# Designing a nanobody against a DUF4157 domain

An arginine on a helix, with lysines, a glutamate and hydrophobic side chains for neighbours, marks the site examined here. The target was a DUF4157 domain-containing protein from a Chitinophagaceae bacterium, and the binder was a 121-residue nanobody. Every structure and outcome below came from computational prediction, with nothing measured.

Target sequence: MKVRIKEKSIFAKLAAYNLKAQKMALVIGKTIHLHNATREEFLSNKKWVRHEITHVKQYQQKGFIRFILSYLMETFNMSYEFNRYELEAIKNERILDDVEFVD

Starting nanobody: QVQLVESGGGLVQAGGSLRLSCAASGFTVNDYHTWWYRQAPGKEREWVAAIIAGRNITWYADSVKGRFTISRDNAKNTVYLQMNSLKPEDTAVYYCNVEEPQIGGVGPEYWGQGTQVTVSA

Backbone model:
């Protein structure tokens, strides 16, 4: 699976602002958007990489639109921290993965 | 100052039980995801049980499911691992690990120093 990283992303910056986070990784499709973190910083944190790769896989499994809607419904009903997609990502932080980064 | 202290390890015969404790200080344990890991001699460290911050959502590795139970006592600021039906292959140093939840990323983690569990045939 090929995944792109975009530094200094306006989408991640807006997400960070709305969620009051200093650093942000926001997955849109197969692209991991970063705010206030470099590609090197992100890639050196293997748990963070595995966490965000879980979101890429969730997009692949559900499809782009369905995943976004389902994720928002979970956040509304359960909160961000207990959203089932976030829980899956937390669990996968401890699982090795084989992913190729491009760009 | 964040500290985790494991206790309750020891020598036990196969089929026996032990309860490990992970006592937290300097933070509220309910605000953190807690994981129990173990490392047997010559093996990679592996997680065996987890309990999610703020909820009684628990996960278990297949090798311990049905035998181990993780729980949290907020009044004592302590997470427990009840280990039943112990087998020689459960012999390892057991570590507790906490991870601070973080929106949009992965929060910092902290480790205890570990407690030895030895299960004799």
């Amino acid at each position: 699976m090929k995944v792109r990283i975009k530094e200094k992303s306006i989408f991640a910056k807006l997400a960070a602002y709305n969620l009051k986070a200093q650093k942000m990784a926001l997955v849109i499709g197969k692209t991991i958007h970063l705010h206030n973190a470099t590609r090197e910083e992100f890639l050196s944190n293997k748990k963070w990489v595995r966490h965000e790769i879980t979101h890429v896989k969730q997009y692949q499994q559900k499809g782009f639109i369905r995943f976004i809607l389902s994720y928002l419904m979970e956040t509304f009903n359960m909160s961000y921290e207990f959203n089932r997609y976030e829980l899956e990502a937390i669990k996968n932080e401890r699982i090795l993965d084989d992913v190729e980064f491009v760009d | 100052q964040v500290q985790l202290v494991e206790s309750g390890g020891g020598l036990v015969q196969a089929g026996g039980s032990l309860r490990l404790s992970c006592a937290a200080s300097g933070f509220t344990v309910n605000d953190y995801h807690t994981w129990w890991y173990r490392q047997a001699p010559g093996k990679e460290r592996e997680w065996v049980a987890a309990i999610i911050a703020g909820r009684n959502i628990t996960w278990y590795a297949d090798s311990v499911k049905g035998r181990f139970t993780i729980s949290r006592d907020n009044a004592k600021n302590t997470v427990y691992l009840q280990m039943n039906s112990l087998k020689p292959e459960d012999t390892a140093v057991y570590y507790c690990n906490v991870e601070e939840p973080q929106i949009g990323g992965v929060g910092p983690e902290y480790w205890g120093q570990g407690t030895q569990v030895t299960v004799s045939a």

Numbering is sequential along each chain and follows no antibody scheme. At the start, the nanobody's W35, Y37, N97 and E99 surrounded that arginine, the target's R94. CDR2 lay against the target's F82, L87, I90 and K91, while CDR3 reached across K47 and W48 to the strand carrying A25. Each mutant was built on, and compared with, the best design so far, called the template.

## R55M/W59Y

R55M/W59Y was far inferior by the score. In the template's CDR2, R55 had rested on the target's F82, and W59 had covered L87, I90 and K91. The mutant could not be docked reliably, and neither change could be blamed alone.

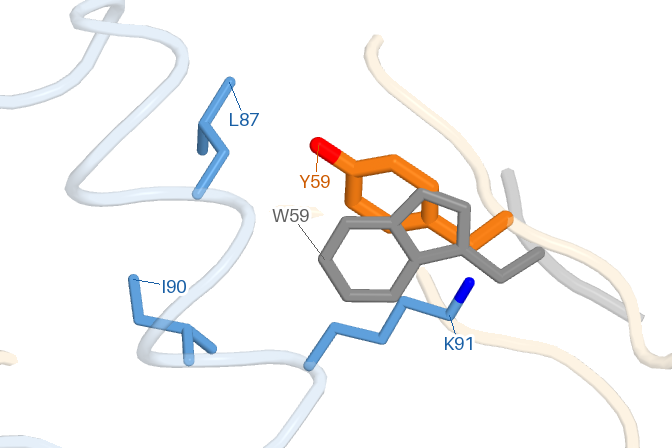
W59Y beside the target's L87, I90 and K91, with the old side chain gray, the new one orange and target residues blue. Throughout, dashed lines are the polar contacts of just the one model drawn; the description keeps to bonds found in a majority of the models.

## G54L

G54L left the score essentially unchanged, and the template stayed. Neither glycine nor leucine at this CDR2 position held a steady contact, so the added bulk apparently found nothing to cover. The nanobody's W35 lost its contact with the target's I90 at no evident cost.

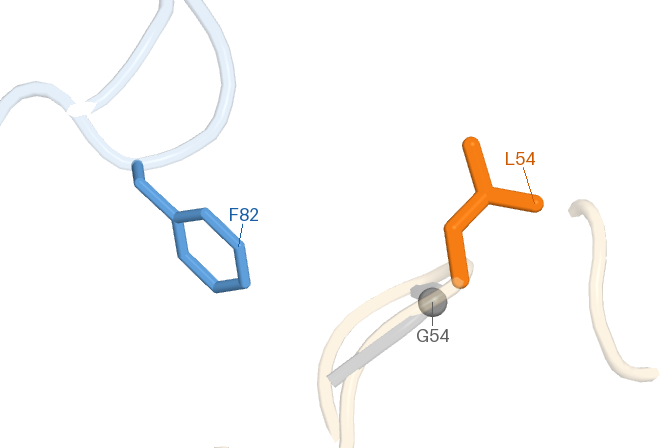
G54L with the target's F82.

## A53F/G54V/R55F/N97W

A53F/G54V/R55F/N97W was predicted to destabilize the complex severely. Three changes made CDR2 more hydrophobic near the target's F82, which A53 had grazed and R55 had leaned on. The fourth replaced the CDR3 asparagine that hydrogen-bonded to the target's R94. No dependable pose emerged to separate their effects.

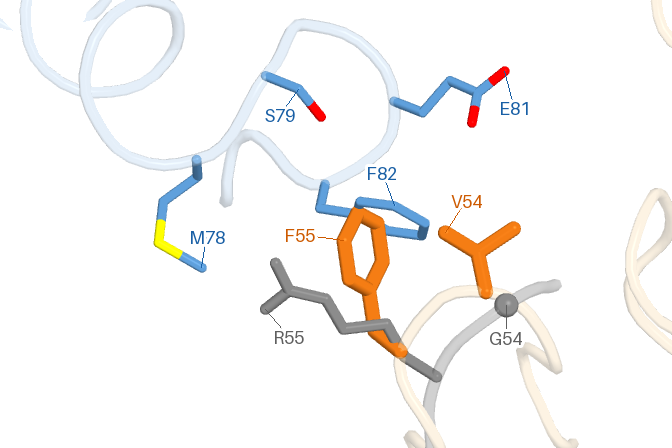
R55F and G54V laid onto the template's pose, with the target's M78, S79, E81 and F82.

## W35Y

W35Y alone made the design far inferior by the score. This CDR1 tryptophan had lain against the target's I90, K91 and R94, and with tyrosine no reliable placement was found. A broad indole can cover both hydrophobic side chains and the aliphatic stems of charged ones, and a single ring probably covered too little.

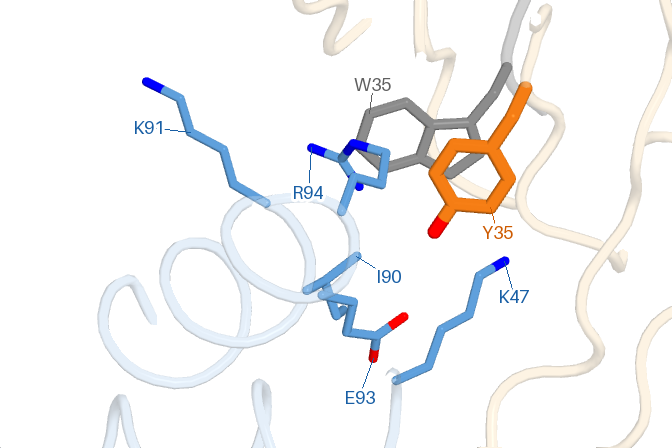
W35Y among the target's K47, I90, K91, E93 and R94.

## G54N/G104P

With G54N/G104P, the complex was predicted to be strongly destabilized, and the pose became uncertain. G54 had no steady partner, but G104 in CDR3 had made backbone hydrogen bonds to the target's A25 backbone and to Y80. Proline lacks an amide hydrogen and restricts the backbone, making it the likelier cause, although it was not tested alone.

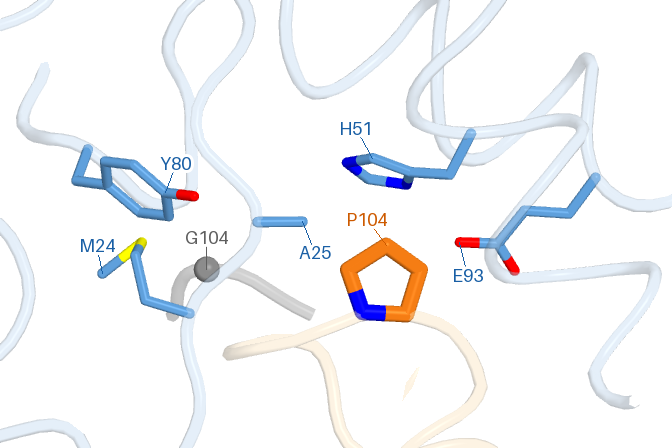
G104P laid onto the template's pose, with the target's M24, A25, H51, Y80 and E93.

## G105W

G105W was superior by the score and became the template. The CDR3 glycine had only brushed the target's W48, H51 and E52, whereas tryptophan packed against K23 and W48. An aromatic neighbour and a lysine stem both suit an indole, which plausibly explained the gain. The nanobody's V106 also acquired a backbone hydrogen bond to the target's N45.

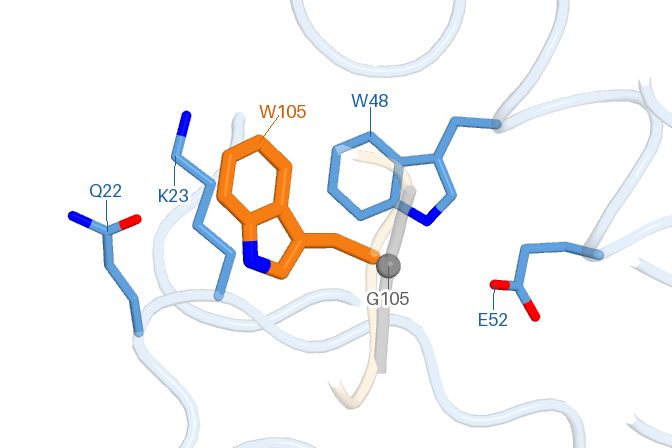
G105W with the target's Q22, K23, W48 and E52.

## Y32I

Y32I scored about level with the template and was not kept. This CDR1 position had no steady contact before or after. The nanobody's W35 slipped off the target's K91 without apparent penalty.

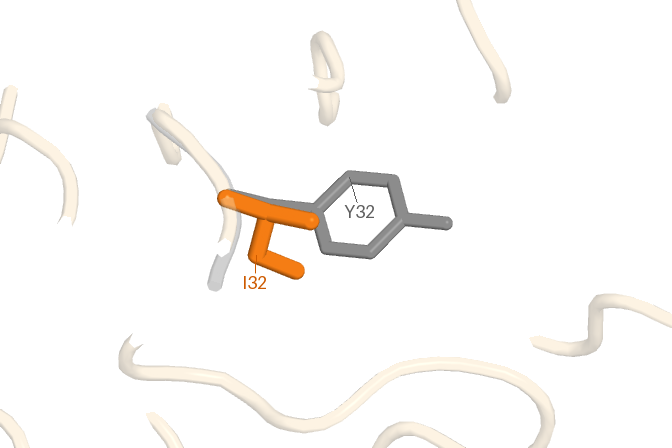
Y32I, with no target residue close enough to be drawn.

## Y32I/E99N/I103P/W105G

Y32I/E99N/I103P/W105G was predicted to stabilize the complex, and all four changes were carried forward. In CDR3, E99 had formed salt bridges with the target's K47 and R94 but sat near the like-charged E93. Neutral N99 packed on K47 and hydrogen-bonded to E93, so relief of repulsion may have helped.

Elsewhere CDR3 gave up packing. I103 had rested on the target's L19 and Y80, whereas proline only skimmed L19, A21 and K23, and G105 merely grazed W48. I32 remained without a partner. The nanobody's W35 and W47 lost contact with the target's K91, while W35 gained E93. Framework Y37 moved its hydrogen bond to the backbone of the target's R94 and settled against L96. No single change could take the credit.

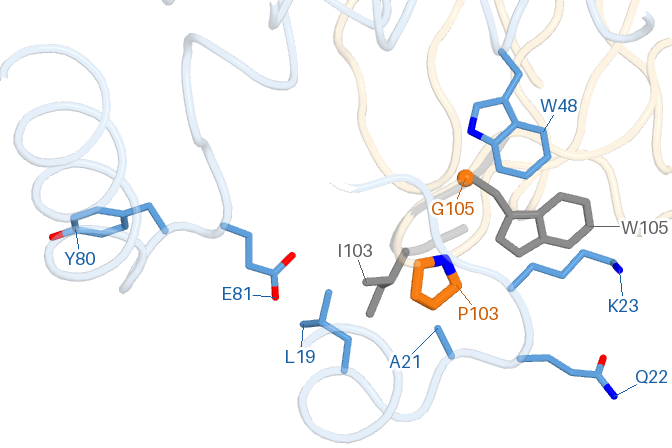
I103P and W105G with the target's L19, A21, Q22, K23, W48, Y80 and E81.

## W35Y/N99K

W35Y/N99K proved far inferior by the score and gave no trustworthy pose. W35 had covered the target's I90, E93 and R94, and N99 had touched K47 and bonded to E93. Lysine would bring positive charge near the target's K47, but W35Y had already been damaging alone, so the lysine's share was unknown.

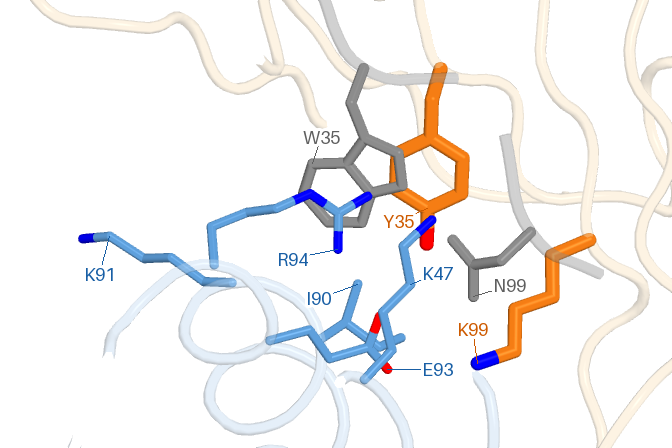
W35Y and N99K with the target's K47, I90, K91, E93 and R94.

## W59F

A large destabilization was predicted for W59F. Tryptophan had spanned the target's I90 and K91, while phenylalanine reached only K91. The nanobody's Y37 also lost its hold on the target's R94 backbone and L96. New contacts, from the nanobody's N99 to K47 and Q102 to K23, did not compensate. Together with the earlier mutant containing W59Y, this suggested that the helix needed the larger ring.

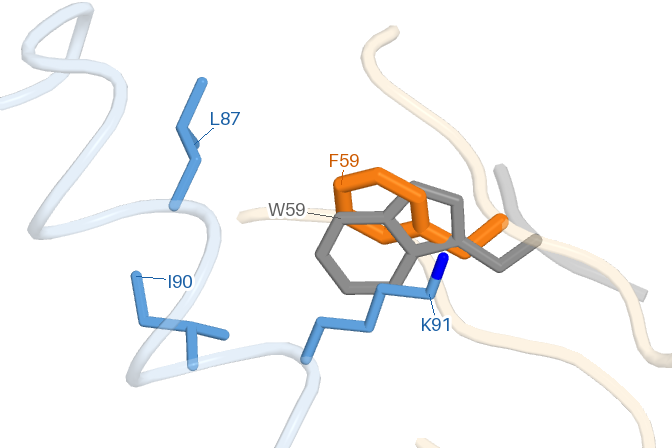
W59F beside the target's L87, I90 and K91.

## W35Y/V106F/G107E/P108G

W35Y/V106F/G107E/P108G was far inferior by the score, with no credible docking. In CDR3, V106 had nestled among the target's K47, W48, H51 and E93. The backbones of V106 and G107 had bonded to the target's N45, which P108 brushed. Phenylalanine may have crowded the site, but W35Y could have accounted for the result by itself.

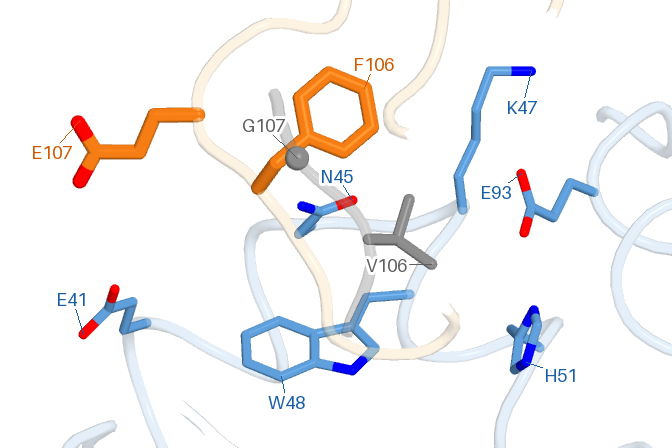
V106F and G107E laid onto the template's pose, with the target's E41, N45, K47, W48, H51 and E93.

## G107R

G107R was predicted to destabilize the complex greatly. The glycine's backbone bond to the target's N45 gave way to a salt bridge with E93, which also put the arginine near the positive R94. The pose shifted: the nanobody's W35 left E93, and Y37 left L96 and the R94 backbone. Although Y37 and N97 made new hydrogen bonds to R94, the displacement apparently cost more than they and the salt bridge returned.

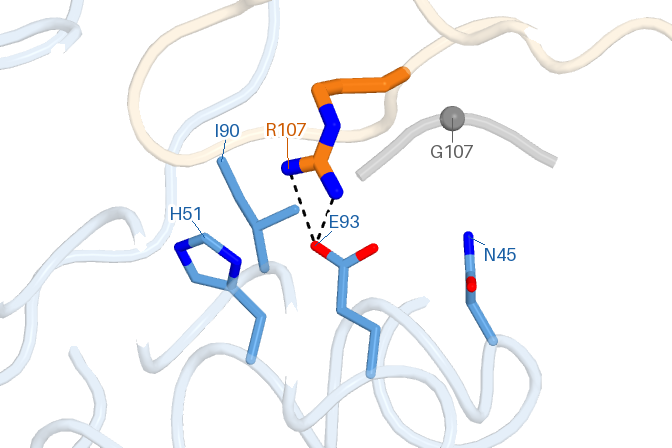
G107R with the target's N45, H51, I90 and E93.

## E100K/G105W

E100K/G105W was superior by the score and became the template. Tryptophan again packed on the target's K23 and W48, where glycine had only grazed W48, though the nanobody's G107 lost its bond to N45. Position 100 in CDR3 had no steady contact with either charge. The earlier single mutant pointed to the tryptophan as the probable source of the gain, but a contribution from lysine remained possible.

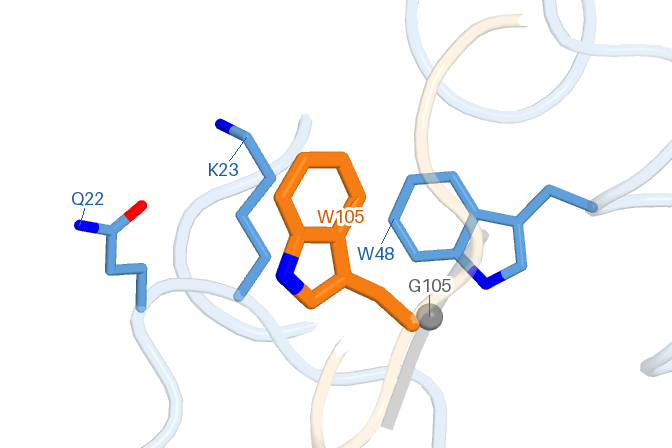
G105W with the target's Q22, K23 and W48.

## I52V/N97Y

By the score, I52V/N97Y was far inferior, and its placement was unreliable. I52 in CDR2 had made only glancing contact with the target's I90, while N97 had hydrogen-bonded to K47. Both mutants with an aromatic residue at 97 lost the pose, hinting at limited room, though each carried other changes.

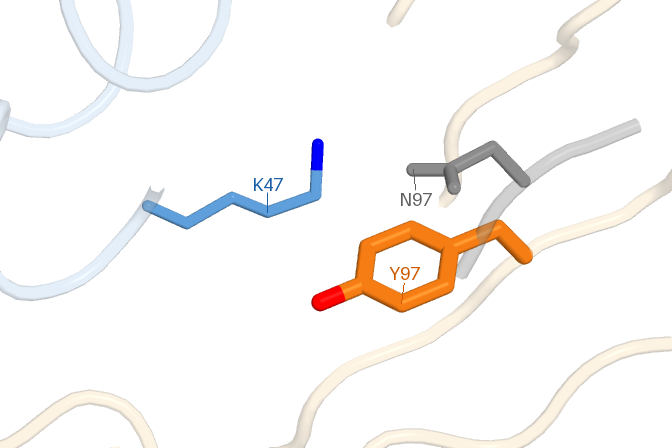
N97Y beside the target's K47.

## W35F/R55V/I57F/P103M

W35F/R55V/I57F/P103M was predicted to destabilize the complex sharply. W35 had touched the target's K47, I90, E93 and R94, of which phenylalanine kept only R94. V55 traded a salt bridge with the target's E81 for packing on F82, F57 stayed on L87 as isoleucine had, and M103 touched Y80 where proline had touched A21. The nanobody's Y37 and R45 both lost the target's L96, and Y37 lost its bond to the R94 backbone. The smaller ring at 35 fitted the W35Y result but was not isolated here.

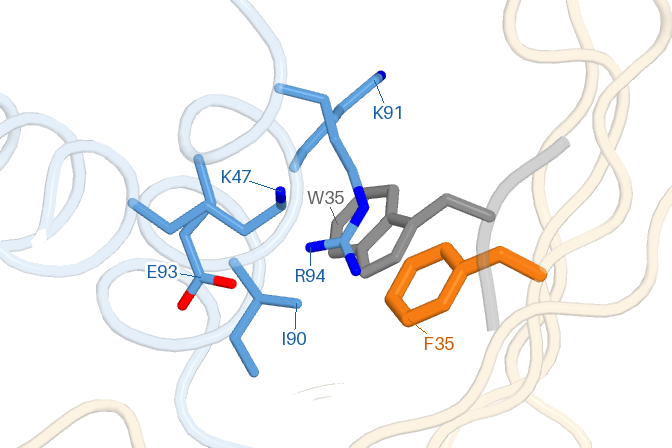
W35F among the target's K47, I90, K91, E93 and R94.

## V106A

V106A made little difference to the score and was not adopted. Alanine kept the target's K47 and W48 but gave up H51, E93 and the backbone bond to N45. The nanobody's R55 and Q102 gained hydrogen bonds to the backbones of the target's E81 and Q22, and P103 moved from A21 to L19. These adjustments may have offset the loss.

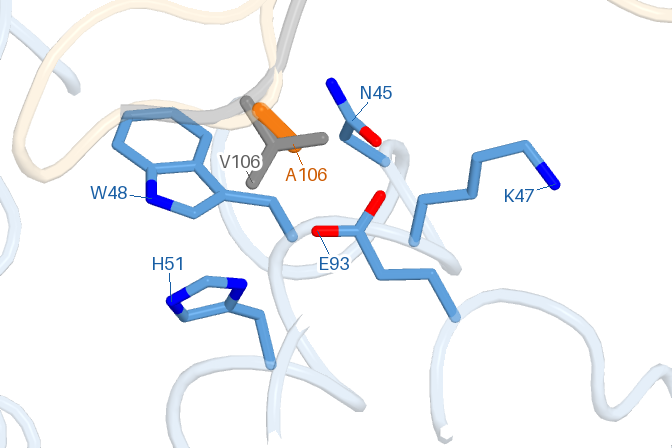
V106A with the target's N45, K47, W48, H51 and E93.

## P108Y

P108Y came out far inferior by the score. Proline had only brushed the target's N45, and tyrosine found no steady partner, so local contacts did not explain the drop. Proline may have shaped CDR3. Farther away, the nanobody's W35 lost the target's I90 and E93 and Y37 lost the R94 backbone, while N97 and N99 gained bonds to R94.

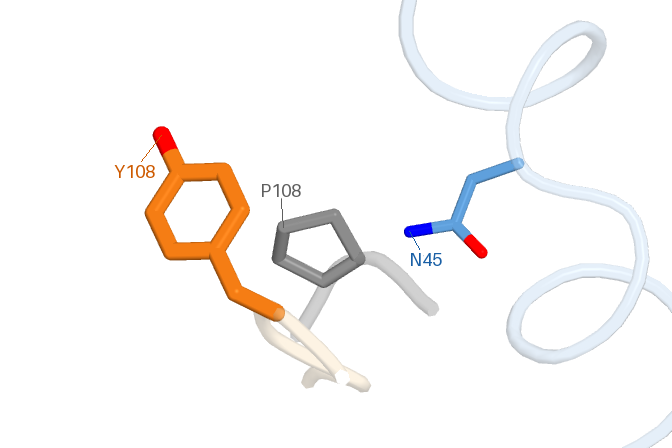
P108Y with the target's N45.

## N56D/N99R/W105G/V106P

N56D/N99R/W105G/V106P was predicted to destabilize the complex heavily, leaving no dependable pose. N56 in CDR2 had no steady partner. The other changes placed positive charge near the target's K47, removed the indole from K23 and W48, and put proline where the backbone had bonded to N45. Their effects could not be separated.

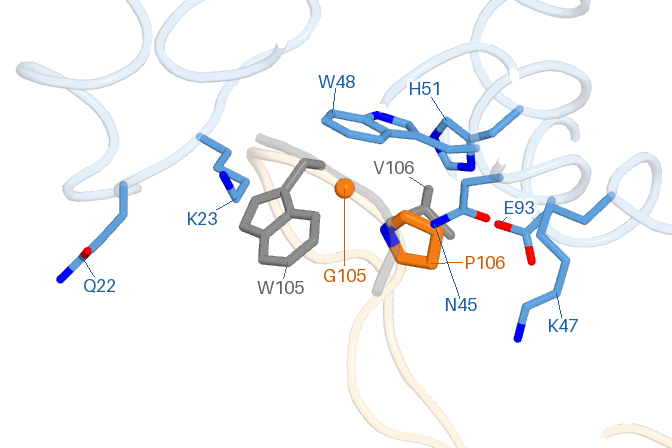
V106P and W105G with the target's Q22, K23, N45, K47, W48, H51 and E93.

## The resulting design

The best design was the template reached with E100K/G105W. It differed from the start by Y32I/E99N/E100K/I103P/G105W, was far superior to it by the score, and had a confidently predicted interface.

Final nanobody: QVQLVESGGGLVQAGGSLRLSCAASGFTVNDIHTWWYRQAPGKEREWVAAIIAGRNITWYADSVKGRFTISRDNAKNTVYLQMNSLKPEDTAVYYCNVNKPQPGWVGPEYWGQGTQVTVSA

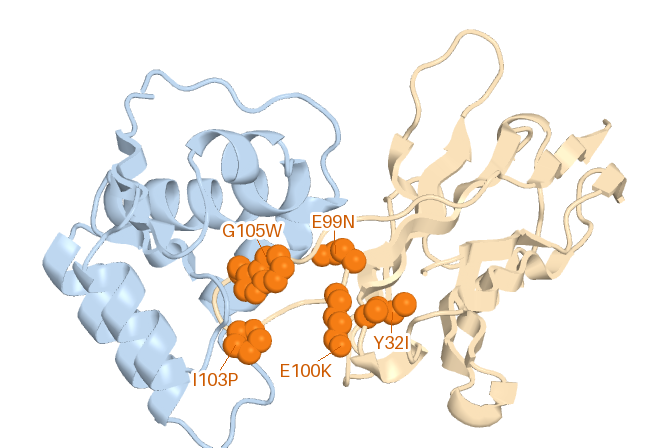
The whole final complex, with the target pale blue, the nanobody pale orange and side chains that differ from the start as orange spheres.

## What this target wants from a binder

The predictions favored tryptophans at nanobody positions 35 and 59, covering the target's helix from L87 to R94, and another at 105, against K23 and W48. Framework Y37 supported them by bonding to the target's R94 backbone and packing on L96; that bond vanished in several far inferior mutants.

Near the target's mixed charges at K47, E93 and R94, the favored design carried small, neutral, polar asparagines at 97 and 99, though neither was tested alone. Its CDR3 kept G104 for backbone pairing with the target's A25, along with G107 and P108, while 106 accepted valine or alanine. R55 and E109 supplied salt bridges to the target's E81 and K47. Positions 32 and 54 tolerated the single changes tried.

The predictions argued most clearly against smaller rings at 35 or 59, arginine at 107 and tyrosine at 108. Proline at 104 or 106, aromatics at 97 and positive charge at 99 also looked risky, but appeared only alongside other changes.